Engineer: A helical leucine, ringed by hydrophobic binder side chains, marks this site on a DUF2250 domain-containing protein from Nanoarchaeota. The binder is a nanobody, numbered sequentially rather than by an antibody scheme.

The target is: MKDEEIKLLAKLLSTDPDYLKIMEHLKIANVDYIKNINKYTKIDIDKIQKIILELLDLKIVEEVHLKTVKRTTARLKKQFQVRMHHTYYRLTNLGKLVYRYLRDSK

The starting nanobody is: EVQLVESGGGLVQPGGSLTLSCAASGFTSILDLMAWYRQAPGKKRELVAYIFSDGEKNYMKSVKGRFTISRDNAKNSVYLQMNSLRAEDTAVYYCAAISGELNLLYWGQGTLVTVSS

The two are predicted to dock like this:
Amino acid sequence: MKDEEIKLLAKLLSTDPDYLKIMEHLKIANVDYIKNINKYTKIDIDKIQKIILELLDLKIVEEVHLKTVKRTTARLKKQFQVRMHHTYYRLTNLGKLVYRYLRDSK
Amino acid sequence: EVQLVESGGGLVQPGGSLTLSCAASGFTSILDLMAWYRQAPGKKRELVAYIFSDGEKNYMKSVKGRFTISRDNAKNSVYLQMNSLRAEDTAVYYCAAISGELNLLYWGQGTLVTVSS
Repeated sequence: MKDEEIKLLAKLLSTDPDYLKIMEHLKIANVDYIKNINKYTKIDIDKIQKIILELLDLKIVEEVHLKTVKRTTARLKKQFQVRMHHTYYRLTNLGKLVYRYLRDSK
Repeated sequence: EVQLVESGGGLVQPGGSLTLSCAASGFTSILDLMAWYRQAPGKKRELVAYIFSDGEKNYMKSVKGRFTISRDNAKNSVYLQMNSLRAEDTAVYYCAAISGELNLLYWGQGTLVTVSS
């Protein structure tokens, strides 16, 4: 994507300050899940879900897929259960560039 | 005076098609980005698709494969061809544009699309 197009995409996202809030949190946290994003940003979970879906479709955010290894049911169940409760998200390289323009445009 | 005017909305049956148009007037240069948003009753406004002046485009997953965004730079117009319409596509559709020269985002007044039997 051309640099000028990244700036335009950032301008499009500037229409709602919650995009910046969520993307800034993900930049700081590196990776996070929706309930934790809600905890730190105070944005409604329903709105975070909507924004995350939009950012996924824009390739600004990506899902982080954790690989699990099954060895014993008790130990792997505990670890697997924690990971299966939450889908984790992070900024893509494009997302980091969009975030920079969005933050700098205030 | 700068304006974005949407047209083409209406009542259509599920599985049907509509073409939305948005004409931009009062701009002295090509609009760098044009987009379609929609707002369903009781919901927040959401992005549907966007297109840059060079023709690069993207779609939200909910409409990809059913909707086609296009533009005519000579007319400063953007279009949304909507096929295989579903009840969940019922919304007021808004045209949006960014003028890179002015670095401002502009909105149209909206056109209503109702998908119902």

How do they meet?

Analyst: Every structure and binding outcome here is a computed prediction, with no assay behind it. That leucine is target Leu12, surrounded by binder Leu33, Tyr37, Leu47 and Ile98. With target Leu8, Leu9 and Leu58 it forms a hydrophobic surface, bordered by charged residues. Each mutant is compared with the working design, initially this nanobody.

Engineer: What does p.Asn58Leu + p.Leu104Val do?

Analyst: Predicted affinity is far lower. Beforehand, binder Asn58 in CDR2 hydrogen-bonds to the backbone of target Asp57, while binder Leu104 in CDR3 only grazes target Lys11. The mutant has no reliable binding geometry, and neither substitution can be blamed separately.

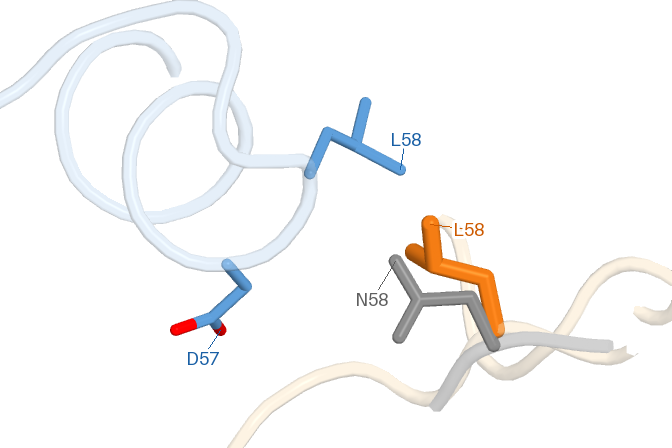
The p.Asn58Leu substitution beside target Asp57 and Leu58, with the old side chain gray, the new one orange and target residues blue. In every panel, a dashed line is a polar contact in that particular model; the text follows the consensus of the predictions, so the two can differ.

Engineer: And p.Leu102Arg?

Analyst: Predicted affinity is about the same. Neither side chain at this CDR3 position keeps in contact with the target. Elsewhere, binder Glu46 meets target Lys50 and binder Asn58 loses its hydrogen bond. The starting nanobody stays.

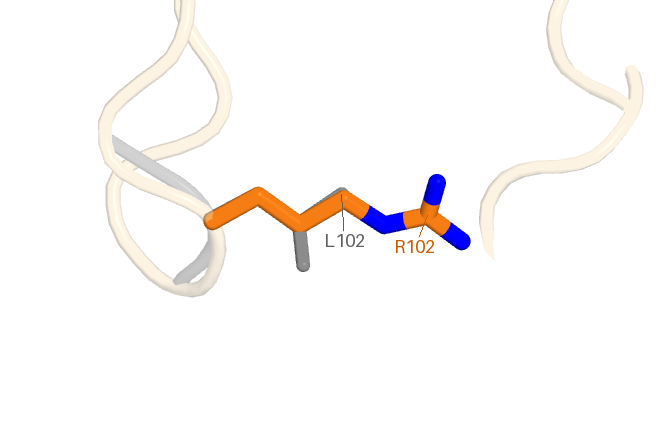
The binder's p.Leu102Arg substitution, with no target residue near enough to draw.

Engineer: How does p.Phe52Leu fare?

Analyst: It gives much lower predicted affinity. The original CDR2 ring lies against target Glu5 and Leu8, and the mutant cannot be placed with confidence. Leucine is also hydrophobic, so the ring's size or flat shape probably matters.

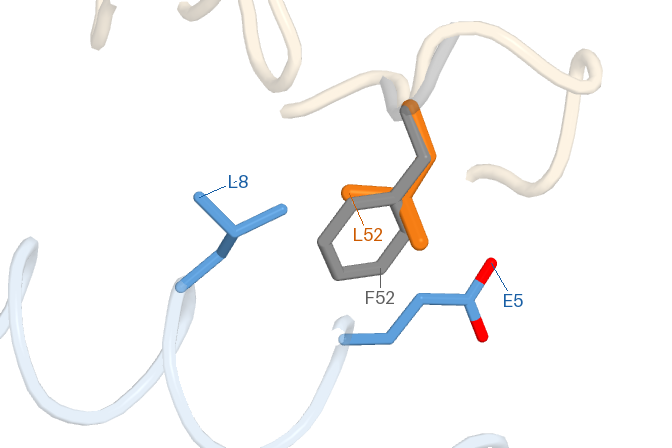
The p.Phe52Leu substitution near target Glu5 and Leu8.

Engineer: What about p.Glu56Lys + p.Asn103Asp?

Analyst: Predicted affinity is higher, and both enter the working design. In CDR2, a glutamate that merely brushes target Glu5 becomes a lysine that forms a salt bridge with it. In CDR3, aspartate keeps the backbone hydrogen bond to target Lys11 and adds a salt bridge. Binder Tyr50 and Trp107 gain contact with target Leu12 and Thr15 respectively, although binder Asp54 loses its bridge to target Lys2. Better charge matching is the likely reason, with credit going to the pair.

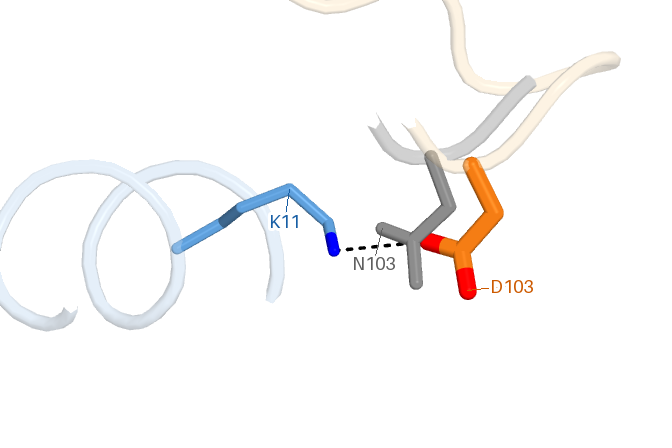
The p.Asn103Asp substitution beside target Lys11.

Engineer: What happens with p.Ile98Glu?

Analyst: Predicted affinity drops sharply. Binder Ile98 in CDR3 nestles against target Leu8, Lys11 and Leu12, and no dependable pose emerges with glutamate. Burying a charge beside the leucines presumably costs more than the nearby lysine can repay.

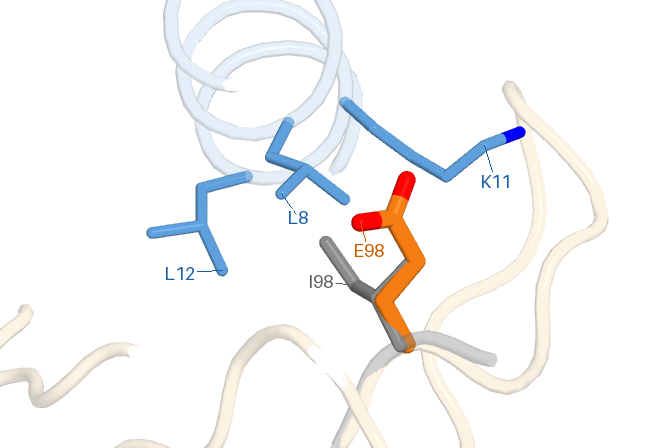
The p.Ile98Glu substitution among target Leu8, Lys11 and Leu12.

Engineer: And p.Lys56Ser?

Analyst: This mutant has lower predicted affinity. The salt bridge to target Glu5 becomes a hydrogen bond, and the return of the bridge between binder Asp54 and target Lys2 does not compensate. That suggests the positive charge is useful, and the binder keeps Lys56.

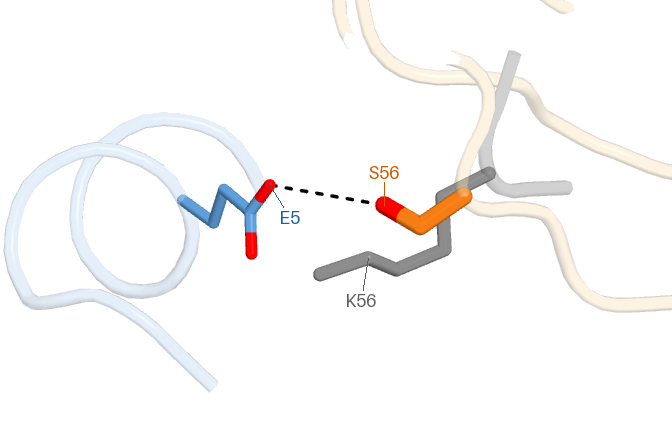
The p.Lys56Ser substitution next to target Glu5.

Engineer: What comes of p.Phe52Ser + p.Asn58Ser?

Analyst: Far lower predicted affinity, with no trustworthy pose. The binder gives up both the ring against target Glu5 and Leu8 and the asparagine bonded to target Asp57. Harm from losing the ring would fit p.Phe52Leu, but this pair does not separate the effects.

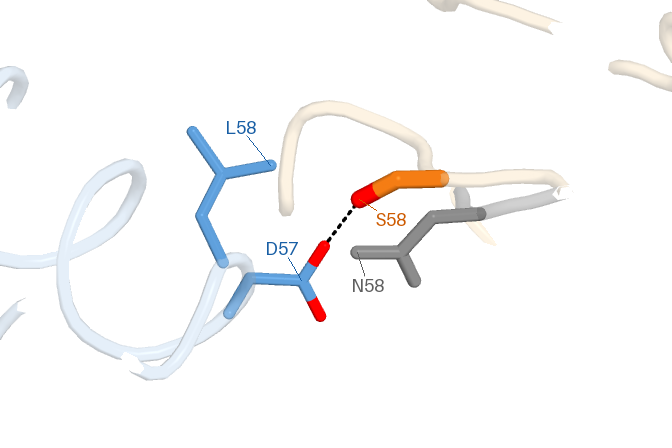
The p.Asn58Ser substitution near target Asp57 and Leu58.

Engineer: How about p.Ile98Val?

Analyst: Predicted affinity rises, so valine joins the working design. Though one carbon smaller, it still touches target Leu8, Lys11 and Leu12, and binder Ala35 now reaches target Leu12 too. Trimming the side chain while keeping it hydrophobic may let the surfaces settle closer.

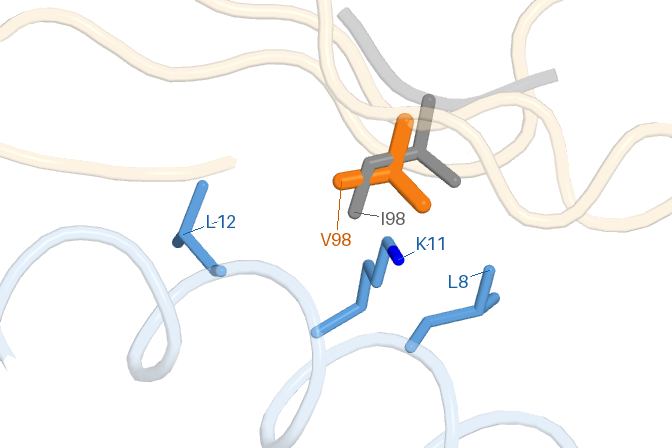
The p.Ile98Val substitution with target Leu8, Lys11 and Leu12.

Engineer: What does p.Lys56Arg + p.Val98Asp give?

Analyst: Predicted affinity is much lower, and the mutant's placement is uncertain. Arginine could in principle preserve the salt bridge to target Glu5, whereas aspartate puts a charge where valine meets target Leu8 and Leu12. The resemblance to p.Ile98Glu makes aspartate the likelier cause, though it is not isolated.

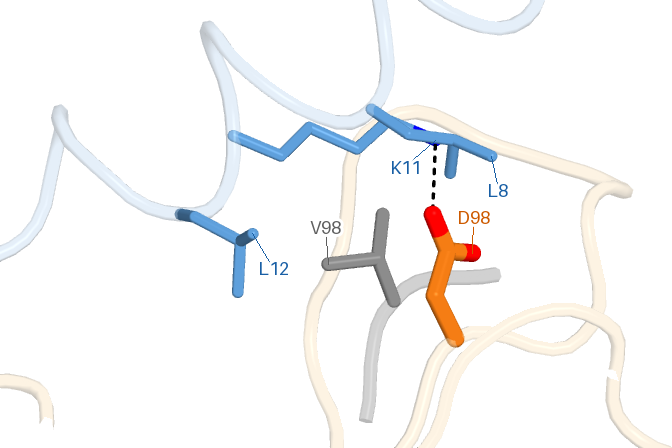
The p.Val98Asp substitution beside target Leu8, Lys11 and Leu12.

Engineer: And p.Ser99Asp?

Analyst: There is essentially no change in predicted affinity. This CDR3 position has no lasting target contact with either residue. Binder Asp103 loses its salt bridge to target Lys11 without an evident penalty, so that bridge may be dispensable. Serine stays.

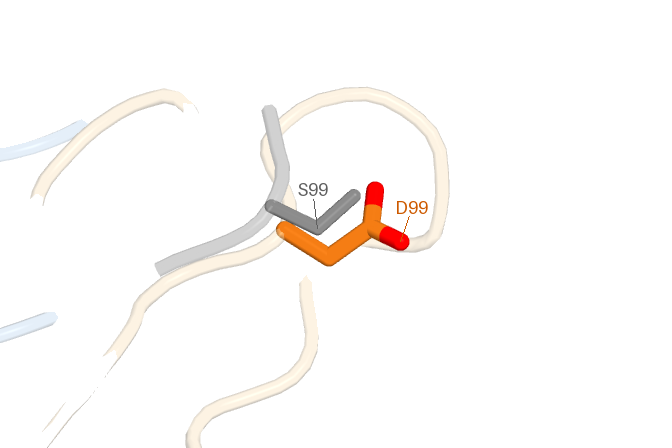
The binder's p.Ser99Asp substitution, with no target residue in drawing range.

Engineer: What about p.Asp32Met + p.Val98Asn?

Analyst: The pair lowers predicted affinity greatly. In the working design, binder Asp32 in CDR1 rests on target Leu8, which binder Val98 also touches. The mutant yields no credible pose. A polar amide plausibly suits the leucine surface poorly, but the methionine may contribute too.

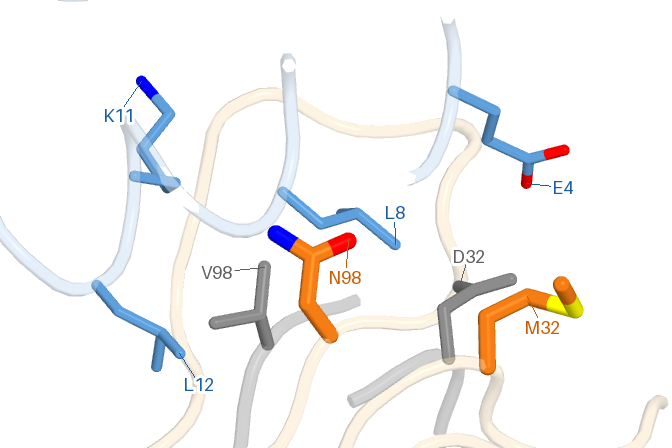
The p.Asp32Met + p.Val98Asn substitutions with target Glu4, Leu8, Lys11 and Leu12.

Engineer: How does p.Leu33Phe + p.Leu105Trp turn out?

Analyst: Predicted affinity is far lower. Binder Leu33 in CDR1 normally fits against target Leu8 and Leu12, and binder Leu105 in CDR3 against target Lys11 and Thr15. Larger rings may crowd that helix, although there is no reliable mutant structure to show it.

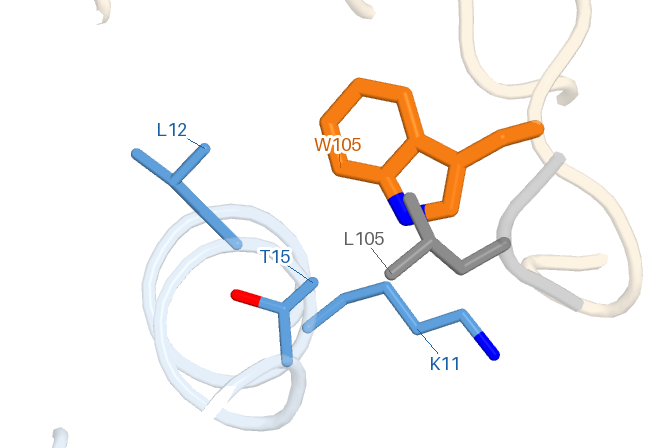
The p.Leu105Trp substitution near target Lys11, Leu12 and Thr15.

Engineer: What does p.Phe52Leu do in the present working design?

Analyst: Once more, predicted affinity is much lower. Leucine still touches target Glu5 but misses target Leu8, and binder Ala35 and Val98 both lose contact with target Leu12. The ring thus appears to help seat the wider hydrophobic interface.

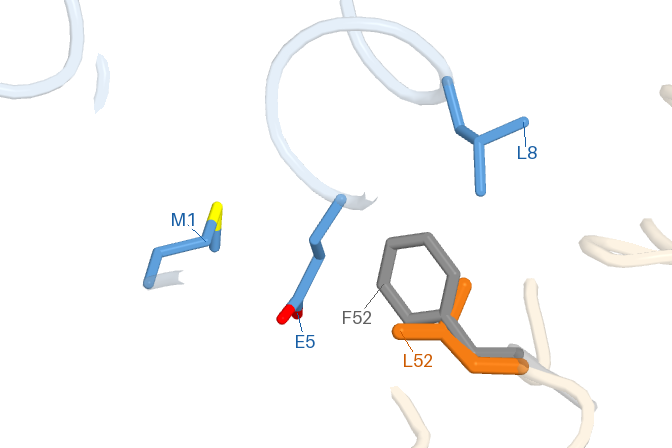
The p.Phe52Leu substitution with target Met1, Glu5 and Leu8.

Engineer: And p.Ile30Pro?

Analyst: Predicted affinity holds roughly level. Neither residue at this CDR1 position engages the target consistently, and the loop seems to tolerate proline's restricted backbone. The substitution is not carried forward.

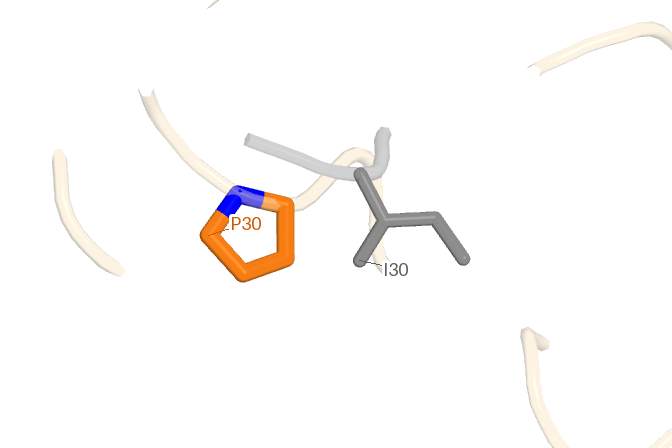
The binder's p.Ile30Pro substitution, with no target residue close enough to show.

Engineer: What about p.Asn58Leu alone?

Analyst: Predicted affinity is higher, and the working design takes it. The binder trades its hydrogen bond to the target Asp57 backbone for hydrophobic contact with the target's own Leu58. Meanwhile, binder framework Lys44 gains a hydrogen bond to target Tyr19, contact with target Ile51 and a salt bridge to target Glu54, and binder Glu46 no longer sits close to that like-charged glutamate. Both local and distant changes may help. The earlier loss with this substitution could reflect p.Leu104Val or the different background.

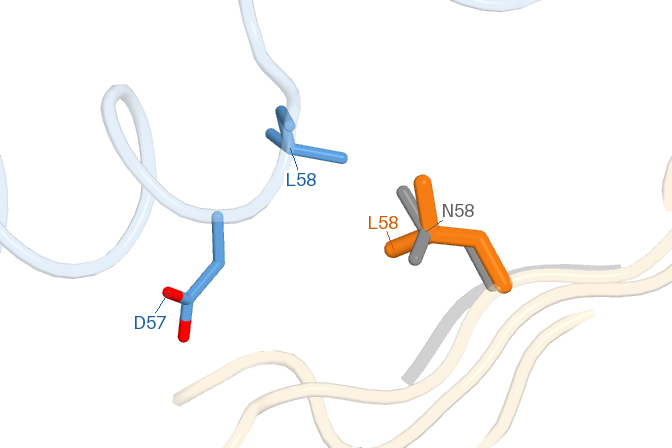
The p.Asn58Leu substitution beside target Asp57 and Leu58.

Engineer: What follows from p.Asp32Arg?

Analyst: A large fall in predicted affinity. Arginine keeps contact with target Leu8 and even forms a salt bridge to target Glu4. However, binder Tyr37, Lys44 and Asp103 lose their packing against target Leu12, Ile51 and Lys11 respectively, while binder Tyr50 gains contact with target Leu12. The new bridge may come at the expense of the overall fit.

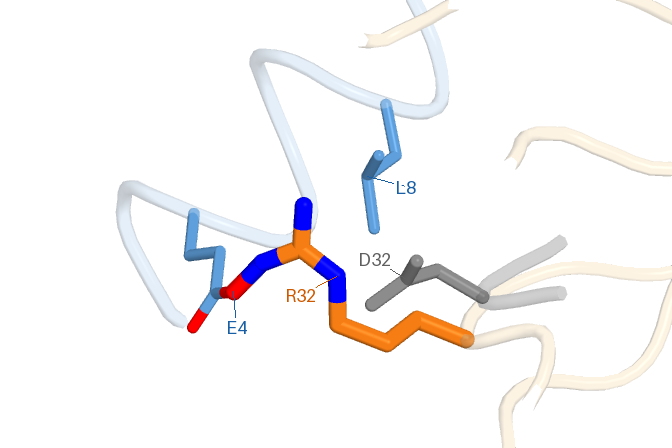
The p.Asp32Arg substitution near target Glu4 and Leu8.

Engineer: And p.Leu33Trp + p.Phe52His?

Analyst: Predicted affinity comes out far lower, without a convincing pose. Both original side chains touch target Leu8. One becomes much bulkier and the other smaller and more polar, so either could disturb the hydrophobic center.

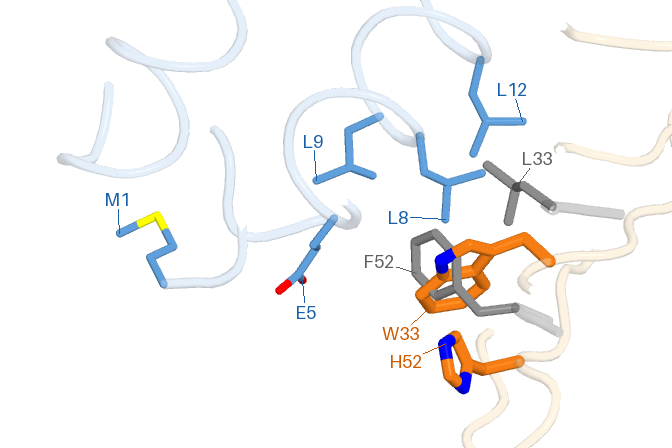
The p.Leu33Trp + p.Phe52His substitutions with target Met1, Glu5, Leu8, Leu9 and Leu12.

Engineer: How does p.Phe52Tyr compare?

Analyst: Its predicted affinity is lower. Tyrosine retains contact with target Glu5 and Leu8, reaches target Met1 and hydrogen-bonds to the target Glu5 backbone. Yet binder Lys44 loses its hold on target Tyr19 and Ile51. Accommodating the hydroxyl may shift the binder, and phenylalanine stays.

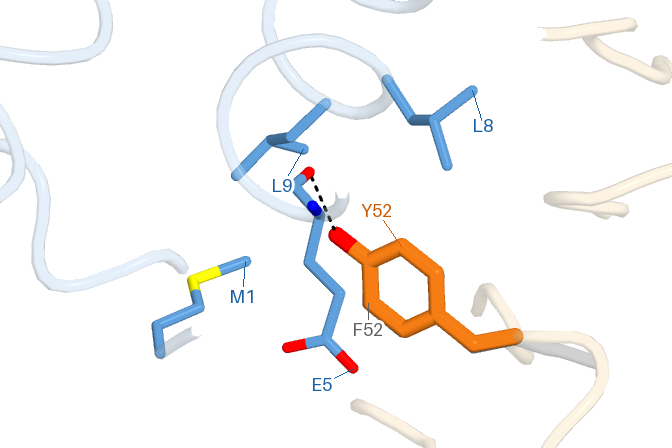
The p.Phe52Tyr substitution among target Met1, Glu5, Leu8 and Leu9.

Engineer: What happens with p.Asp32Ser + p.Tyr50Phe?

Analyst: Predicted affinity is much lower. Serine still touches target Leu8, and the new CDR2 phenylalanine keeps target Leu9 and Leu58 while adding Leu12, so local contacts do not explain it. Farther away, binder Lys44 loses its interactions with target Tyr19, Ile51 and Glu54. Like charges also meet, binder Lys44 near target Lys47 and binder Glu46 near target Glu54. That rearrangement may be responsible, but cannot be assigned to either substitution.

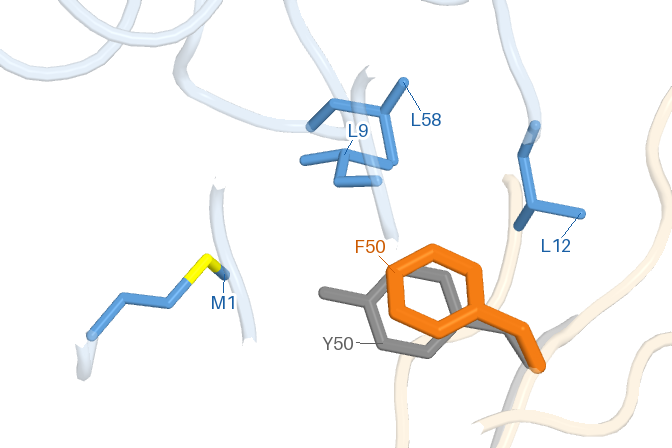
The p.Tyr50Phe substitution with target Met1, Leu9, Leu12 and Leu58.

Engineer: Which design is best overall?

Analyst: The one carrying p.Glu56Lys + p.Asn58Leu + p.Ile98Val + p.Asn103Asp. Its predicted affinity is far higher than the starting nanobody's, and its interface is modelled with confidence.

Its sequence is: EVQLVESGGGLVQPGGSLTLSCAASGFTSILDLMAWYRQAPGKKRELVAYIFSDGKKLYMKSVKGRFTISRDNAKNSVYLQMNSLRAEDTAVYYCAAVSGELDLLYWGQGTLVTVSS

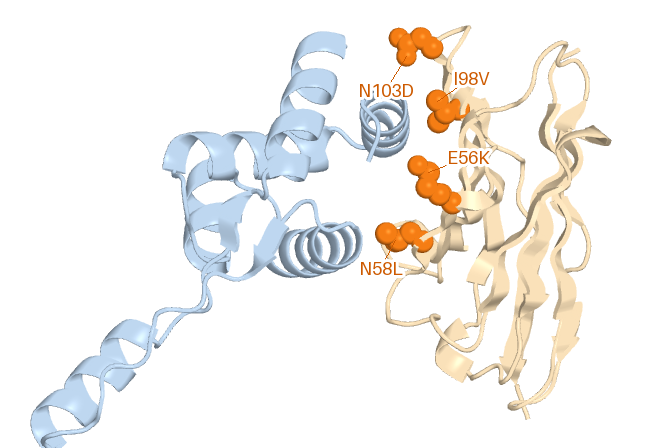
The whole final complex, with the target pale blue, the binder pale orange and side chains that differ from the start as orange spheres.

Engineer: So what does this target want from a binder?

Analyst: The predictions favor a closely fitted hydrophobic center over target Leu8 and Leu12, supplied by binder Leu33, Ala35, Tyr37, Phe52 and Val98. Size appears to matter: binder position 98 does better with valine than isoleucine, and position 52 with phenylalanine than leucine or tyrosine. Binder Tyr50, Leu58 and Met60 extend the cover over target Leu58.

Around that center they favor complementary charges, with binder Lys56 facing target Glu5 as the best-supported case. Binder Asp103, Lys44 and Glu46 pair with target Lys11, Glu54 and Lys50 respectively, though their individual worth is not established.

They disfavor a negative charge at binder position 98 and arginine in place of binder Asp32. On the weaker evidence of paired substitutions, they also discourage a polar amide at binder position 98 and bulky rings at 33 and 105. Substitutions at binder positions 30, 99 and 102 change little. An added hydrogen bond or salt bridge can accompany lower predicted affinity, so each needs weighing against what the rest of the interface loses.